How does a small helical protein hold on to a surface that is part helix and part loop, with greasy patches lying right beside polar groups? That was the chemical problem at this site. Covering hydrocarbon is generally rewarding, but any polar group covered along with it gives up its water and needs a new partner.

The target was a DEAD box helicase DbpA/CsdA RNA-binding domain-containing protein from an unclassified Mesorhizobium, possibly just one domain of it: MERFGQRVRTRDVVPVPSGSPVRLSLGFLHGANTPEAARILVKRQLPLRTAHAILTEMVDHGKAFVTVPCVDDLLALKNELSSAGVIAKVHAPRPISVREVRDRT

The starting binder was this 68-residue miniprotein: SRRIRRLIRIARREMRRALRRVESEEEAIDIFVEKYRELMRLVSPRERGEFMREFWRLWRELYREMEQ

In silico complex, binder last:
């Protein structure tokens, strides 16, 4: 009964995942392999529940947004998603004119 | 289409059976990916959109069951 919800036990100590959060917009090509896309996202520490929900939204509305927790190689992530028919673009959380150009105040 | 519905019915049965034995979310994802890949080979190009949507619905259904 409790096969899920348990931590994966492949190792006692999980190395700290490298990389930083990246916010992406996701679109897709017809016939995208959405289960494969979920696998790719989970590899970057996105919980499966979240991956499923985001890909559901993508399929329903043509686009979805997700913050992927541990991206150490954005190009690799985009290429893997592209191979599954999912097109990822970096999505800034706010218009650049406000945050990027000015000081923190 | 009746053909896609038949494929989904078979997938549901087989995946539900396999999902009872998985021990992690990673293994569950492998089940979905493998079945999707297998059945997509039987789907004509013009049916791919319908199959994707029906398989996605099935995935949502089965995933909800696993979380219960």
């Amino acid at each position: 009964m409790e096969r899920f919800g348990q931590r994966v036990r492949t190792r006692d100590v999980v190395p700290v995942p490298s990389g930083s959060p990246v916010r992406l917009s996701l679109g897709f090509l017809h016939g995208a392999n959405t289960p494969e896309a979920a696998r790719i996202l989970v590899k970057r520490q996105l919980p499966l529940r979240t991956a499923h929900a985001i890909l559901t939204e993508m399929v329903d509305h043509g686009k979805a947004f997700v913050t992927v927790p541990c991206v150490d190689d954005l190009l690799a992530l985009k290429n893997e998603l592209s191979s599954a028919g999912v097109i990822a673009k970096v999505h800034a959380p706010r218009p650049i004119s406000v945050r990027e150009v000015r000081d923190r105040t | 289409s009746r053909r896609i519905r038949r494929l989904i019915r078979i997938a549901r049965r087989e995946m539900r059976r396999a999902l009872r034995r998985v021990e992690s979310e990673e293994e569950a994802i492998d089940i979905f990916v493998e079945k999707y890949r297998e059945l997509m080979r039987l789907v004509s190009p013009r049916e791919r959109g319908e199959f994707m949507r029906e398989f996605w619905r099935l995935w949502r259904e089965l995933y909800r069951e696993m979380e219960q």

Every structure and outcome here was predicted by computation, and none was checked by experiment.

At the outset, the binder's second helix lay against the target around P35, E36 and R39, while its third reached from the target's F28 loop across to H52 and T56. Each mutant carried one edit to the binder and was compared with the running best, initially the starting design.

E25I, in the binder's second helix, left predicted binding as it was. The glutamate had rested against the target's L48, whereas isoleucine only grazed it. Putting a greasy side chain beside a leucine sounds attractive, but this one made no closer contact, and the glutamate stayed.

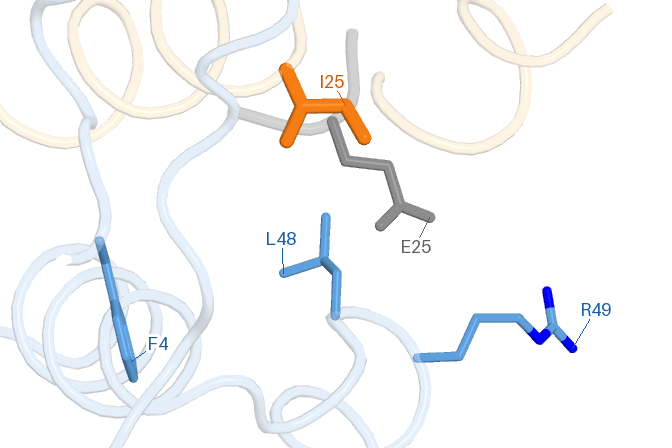
E25I is shown near the target's F4, L48 and R49, with the old side chain gray, the new one orange and target residues blue. In every panel, a dashed line is a polar contact in that particular model; the description keeps to bonds found in a majority of the models.

M52F, in the third helix, likely left complex formation unaffected. Methionine had lain against the target's F28, G31 and A32, and phenylalanine covered the same residues, while the binder's M40 gained a contact with the target's G31. Either nonpolar side chain apparently suited this patch, so methionine was kept.

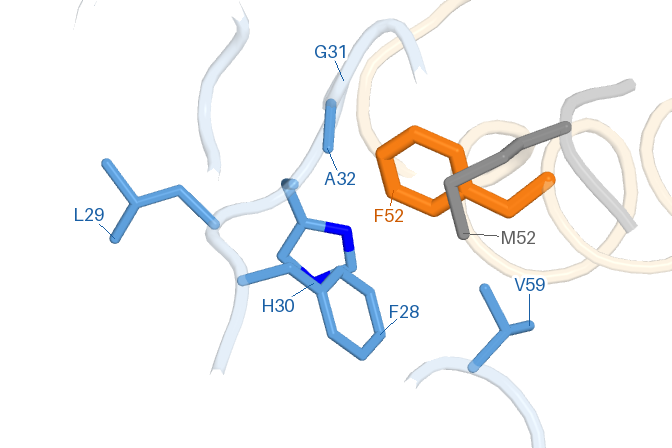
M52F is shown with the target's loop from F28 to A32 and its V59.

Incorporating G49N, also in the third helix, was predicted to boost affinity greatly. Glycine, having no side chain, had hardly reached the target's H30. Asparagine lay against that histidine and hydrogen-bonded both to it and to the backbone of the target's G31. Nearby, the backbone of the binder's P45 gained a hydrogen bond to H30. The amide seemed to supply the polar partners this loop could use, and the mutant became the running best.

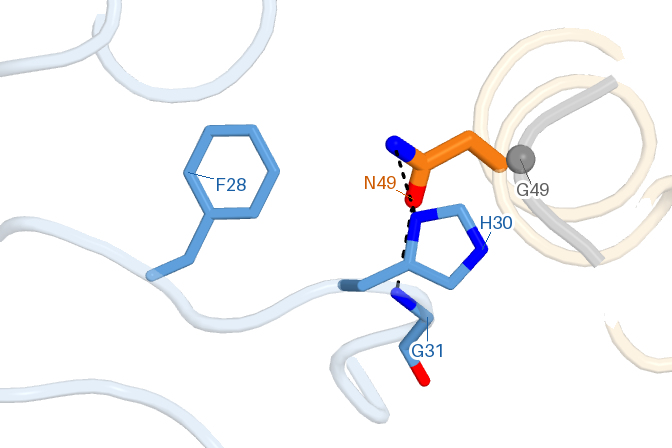
G49N is shown beside the target's F28, H30 and G31.

Judged against that new running best, the P45A mutant's modelled hold on the target was looser. Proline, early in the third helix, had made the backbone hydrogen bond to the target's H30, and alanine kept no lasting contact. Both residues have a backbone carbonyl, so the proline ring may have mattered by holding the chain in position. Proline stayed.

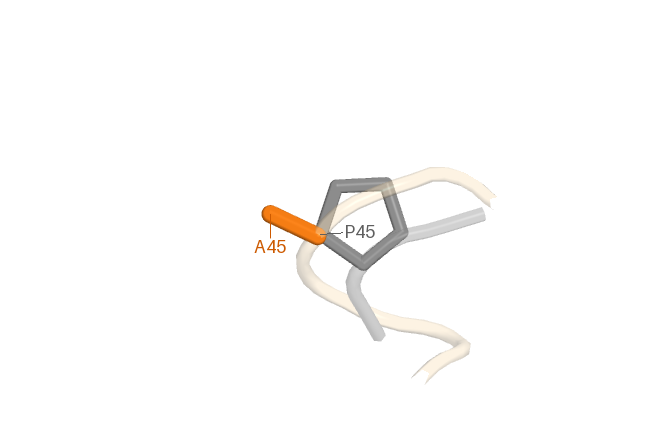
P45A is shown alone, with no target residue close enough to be drawn.

For Y63M, toward the end of the third helix, the computed verdict was neutral. Tyrosine had leaned on the target's L48, and methionine touched both L48 and H52. The aromatic ring was evidently replaceable, but the wider reach brought no advantage, and tyrosine was retained.

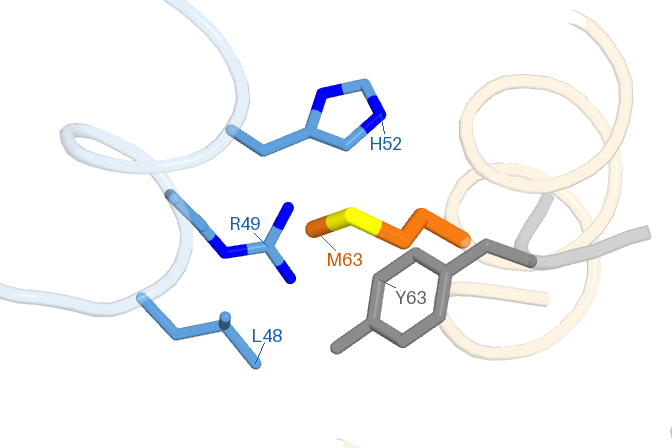
Y63M is shown with the target's L48, R49 and H52.

M52R in the binder weakened predicted binding severely. In the running best, methionine sat among the target's F28, A32, T34 and V59, whereas arginine touched only G31. The binder shifted on the target, and its P45 and N49 both lost their hydrogen bonds to H30. Since phenylalanine had been tolerated here, the likely trouble was a charge forced into a largely nonpolar patch. The edit was dropped.

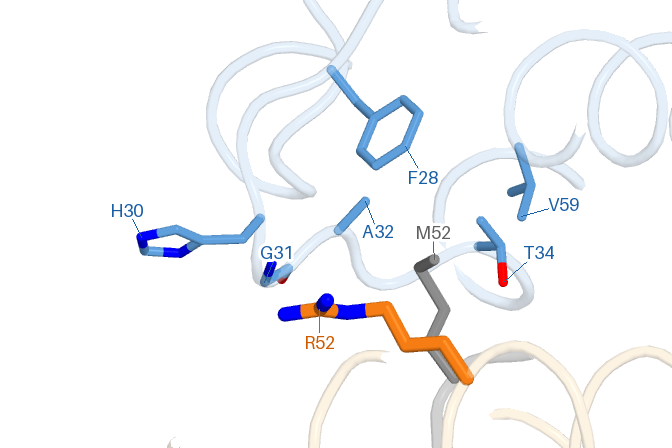
M52R is shown among the target's F28, H30, G31, A32, T34 and V59.

F32Y, in the second helix, likely disfavored complex formation. Both rings merely brushed the target's P35, although the salt bridge from the binder's R37 to the target's E36 disappeared. The added hydroxyl may have been awkward to accommodate, but the contacts at this position did not explain the loss. Phenylalanine stayed.

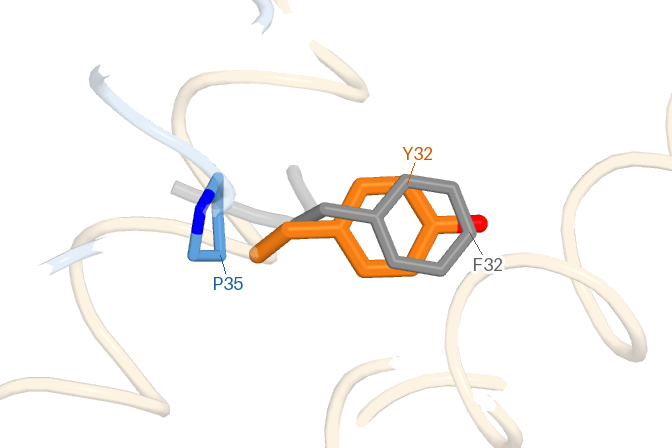
F32Y is shown next to the target's P35.

Incorporating N49L was expected to reduce affinity. Leucine found the target's F28, but gave up the asparagine's hydrogen bonds to H30 and the G31 backbone. The two side chains are similar in size, so this comparison suggested that asparagine's advantage over glycine owed much to hydrogen bonding, beyond simply filling space. Asparagine was kept.

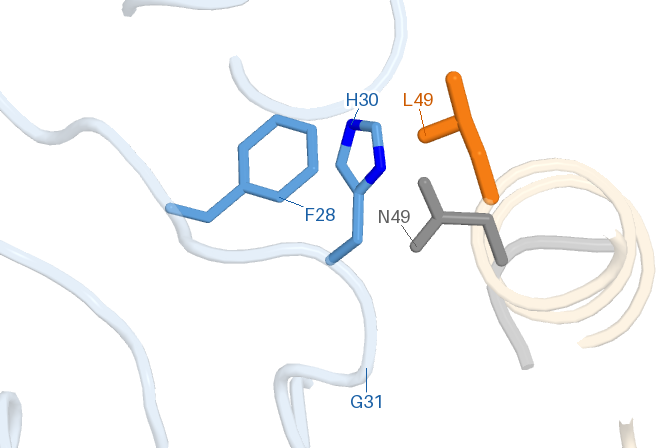
N49L is shown with the target's F28, H30 and G31.

Against the running best, the E25L mutant's predicted grip was looser. Leucine lay against the target's L48 just as glutamate had, while far along the interface the binder's N49 lost its bond to the backbone of the target's G31. The local contacts offered no clear explanation. Neither isoleucine nor leucine had helped at this position, and glutamate remained.

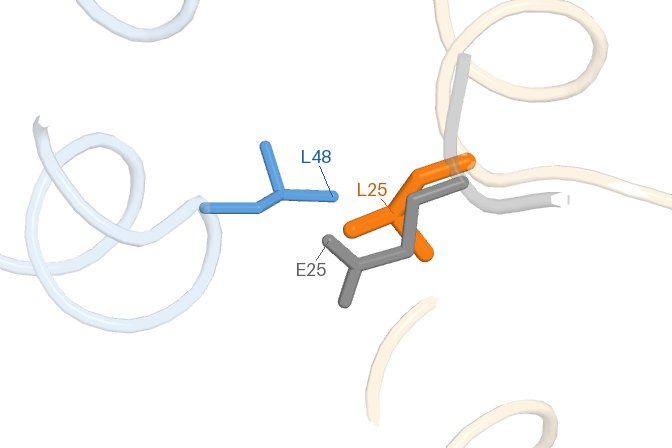
E25L is shown beside the target's L48.

Looking at W56H, in the middle of the third helix, the computed verdict was favorable. Tryptophan had spread over the target's T34, P35, H52, L55 and T56, hydrogen-bonding to T56. Histidine bonded to both T34 and T56, made a backbone hydrogen bond to H52, stayed against L55 and reached V59. Its smaller ring, with two nitrogens, plausibly matched the pair of threonine hydroxyls better. This mutant became the running best despite losing the links from the binder's R37 to the target's E36 and from N49 to the G31 backbone.

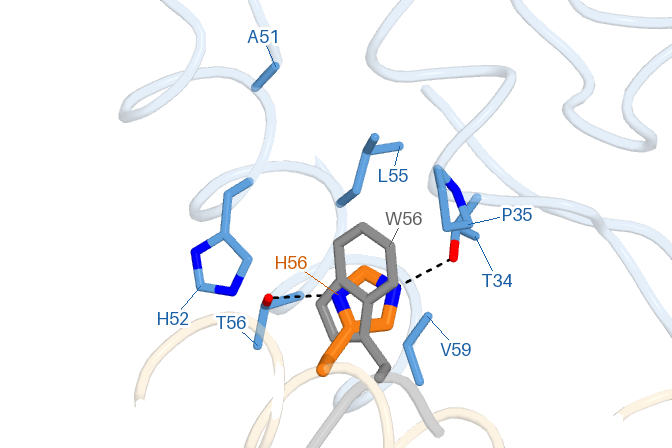
W56H is shown among the target's T34, P35, A51, H52, L55, T56 and V59.

F32M in the binder left modelled binding unchanged. Phenylalanine had by now settled against the target's P35, and methionine only skimmed it, but the binder's F55 moved in on that proline and the R37 salt bridge returned. Taken with the tyrosine result, this suggested a position more comfortable with nonpolar side chains, ring or no ring. Phenylalanine was retained.

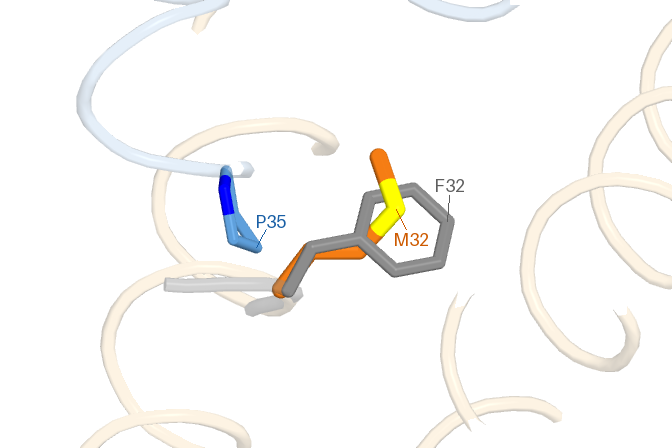
F32M is shown next to the target's P35.

H56N likely disfavored complex formation, and by a wide margin. Asparagine preserved the hydrogen bond to the target's T34 and the backbone bond to H52, but lost the bond to T56 and the ring's close fit against T34, L55, T56 and V59. Polarity alone, it seemed, was insufficient. Both tryptophan and histidine had offered a ring and reached T56, and histidine stayed.

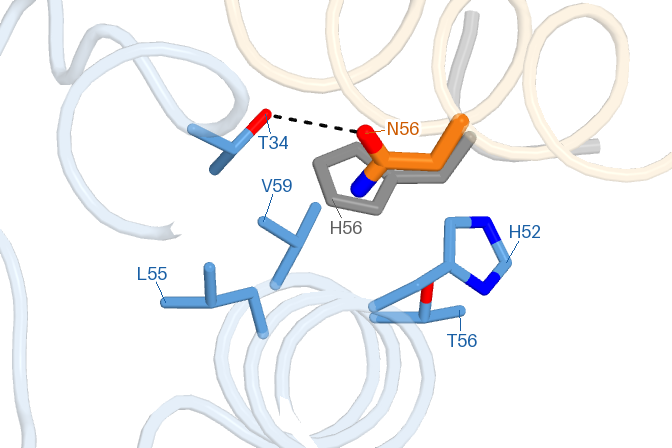
H56N is shown with the target's T34, H52, L55, T56 and V59.

Incorporating V22I, in the loop before the binder's second helix, was not expected to alter affinity. Neither valine nor isoleucine made a persistent contact with the target, so the extra carbon presumably had nothing to act on. Valine was kept.

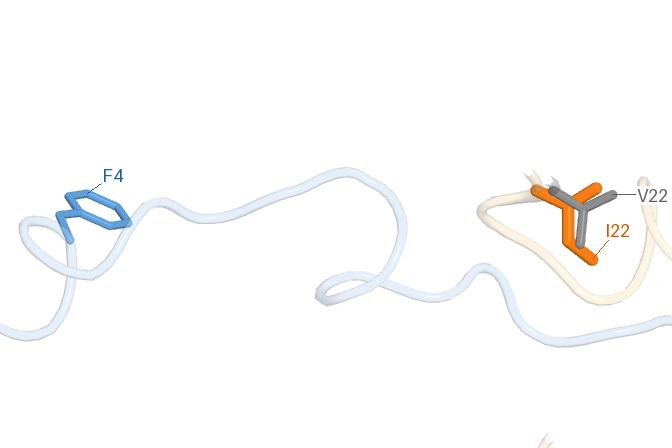
V22I is shown with the target's F4.

Next to the running best, the E23S mutant's computed hold was neither firmer nor looser. In that same binder loop, glutamate had made glancing contact with the target's F4, and serine made none that lasted. Such a marginal touch apparently counted for little, and the edit was not carried forward.

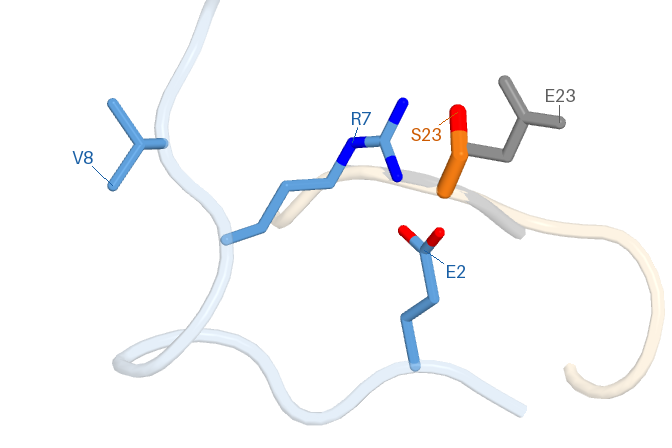
E23S is shown with the target's E2, R7 and V8.

For F55M, in the third helix, the predicted verdict was neutral. Phenylalanine had been at the fringe of the target's P35, and methionine had no stable contact. Elsewhere, the binder's V33 gained a backbone hydrogen bond to the target's N33, while H56 lost its backbone bond to the target's H52. These changes may have offset one another, and phenylalanine remained.

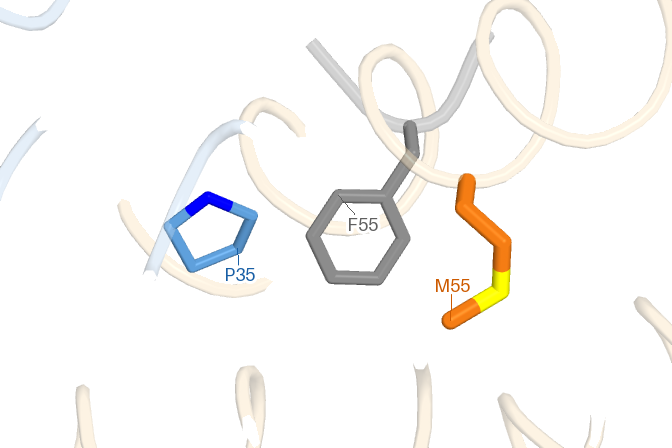
F55M is shown near the target's P35.

W59F, one turn further along that helix, strengthened predicted binding. Phenylalanine touched the same target residues as tryptophan, namely P35, A38 and H52. Around it, the binder's V33 gained the backbone bond to N33 and R37 regained its salt bridge, while I29 left the target's L48, Y36 left P35, and H56 lost its backbone bond. Those same gains had accompanied F55M without benefit, so they were hardly a full explanation. Perhaps the smaller ring let the helices seat more comfortably. This mutant became the running best.

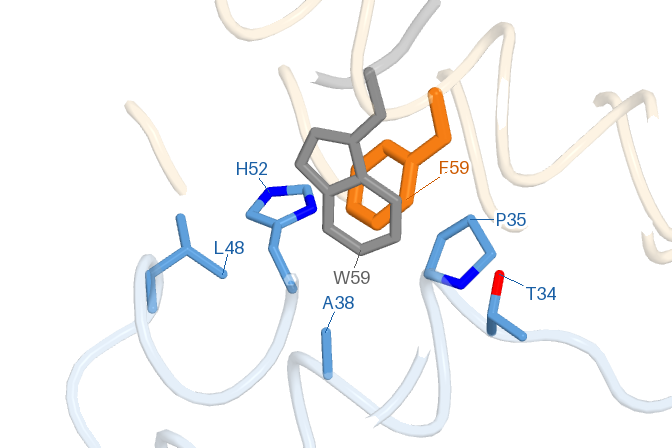
W59F is shown among the target's T34, P35, A38, L48 and H52.

R48A, in the third helix, likely had no effect on complex formation. Arginine had rested against the target's H30, and alanine did too, suggesting that the contact needed neither the long chain nor its charge. Arginine stayed.

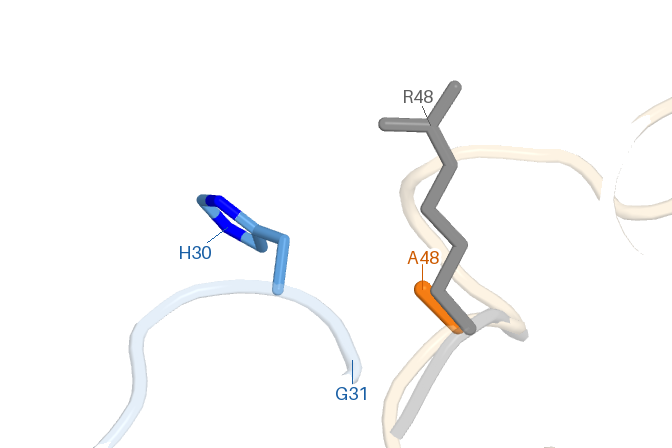
R48A is shown beside the target's H30 and G31.

The best design overall therefore carried G49N, W56H and W59F. Its interface was modelled with confidence, and it was predicted to bind far better than the starting design.

Its sequence was: SRRIRRLIRIARREMRRALRRVESEEEAIDIFVEKYRELMRLVSPRERNEFMREFHRLFRELYREMEQ

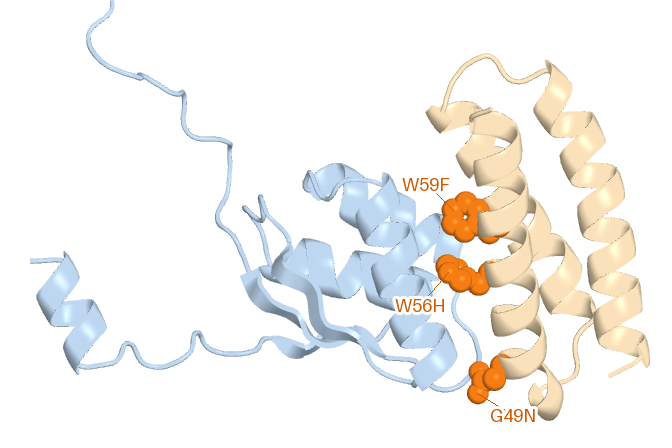
The final complex is shown with the target pale blue, the binder pale orange and the side chains that differ from the start as orange spheres.

So what did this target want from a binder? The predictions favored a third helix matched closely to the chemistry beneath it. At binder position 49 they favored asparagine, able to hydrogen-bond with the target's loop around H30, with proline retained at 45. At 52 they favored a nonpolar side chain over the target's F28 and A32. At 56 the preference was histidine, combining a ring with hydrogen bonds to the target's T34 and T56, and at 59 it was phenylalanine over tryptophan, against the target's P35, A38 and H52.

The binder's second helix completed the modelled interface, with Y36 bonding to the backbone of the target's A32, and D30 and R37 pairing with the target's R39 and E36, though none of those binder residues was edited. Binder positions 22, 23, 48, 55 and 63 tolerated the substitutions tried without gaining from them.

Above all, the predictions argued against arginine at binder position 52 and against trading the ring at 56 for a small amide. They also disfavored leucine at 49 or 25, alanine at 45 and tyrosine at 32. Added grease brought no predicted gain at this site, whereas well-placed hydrogen-bonding groups and rings of suitable size did.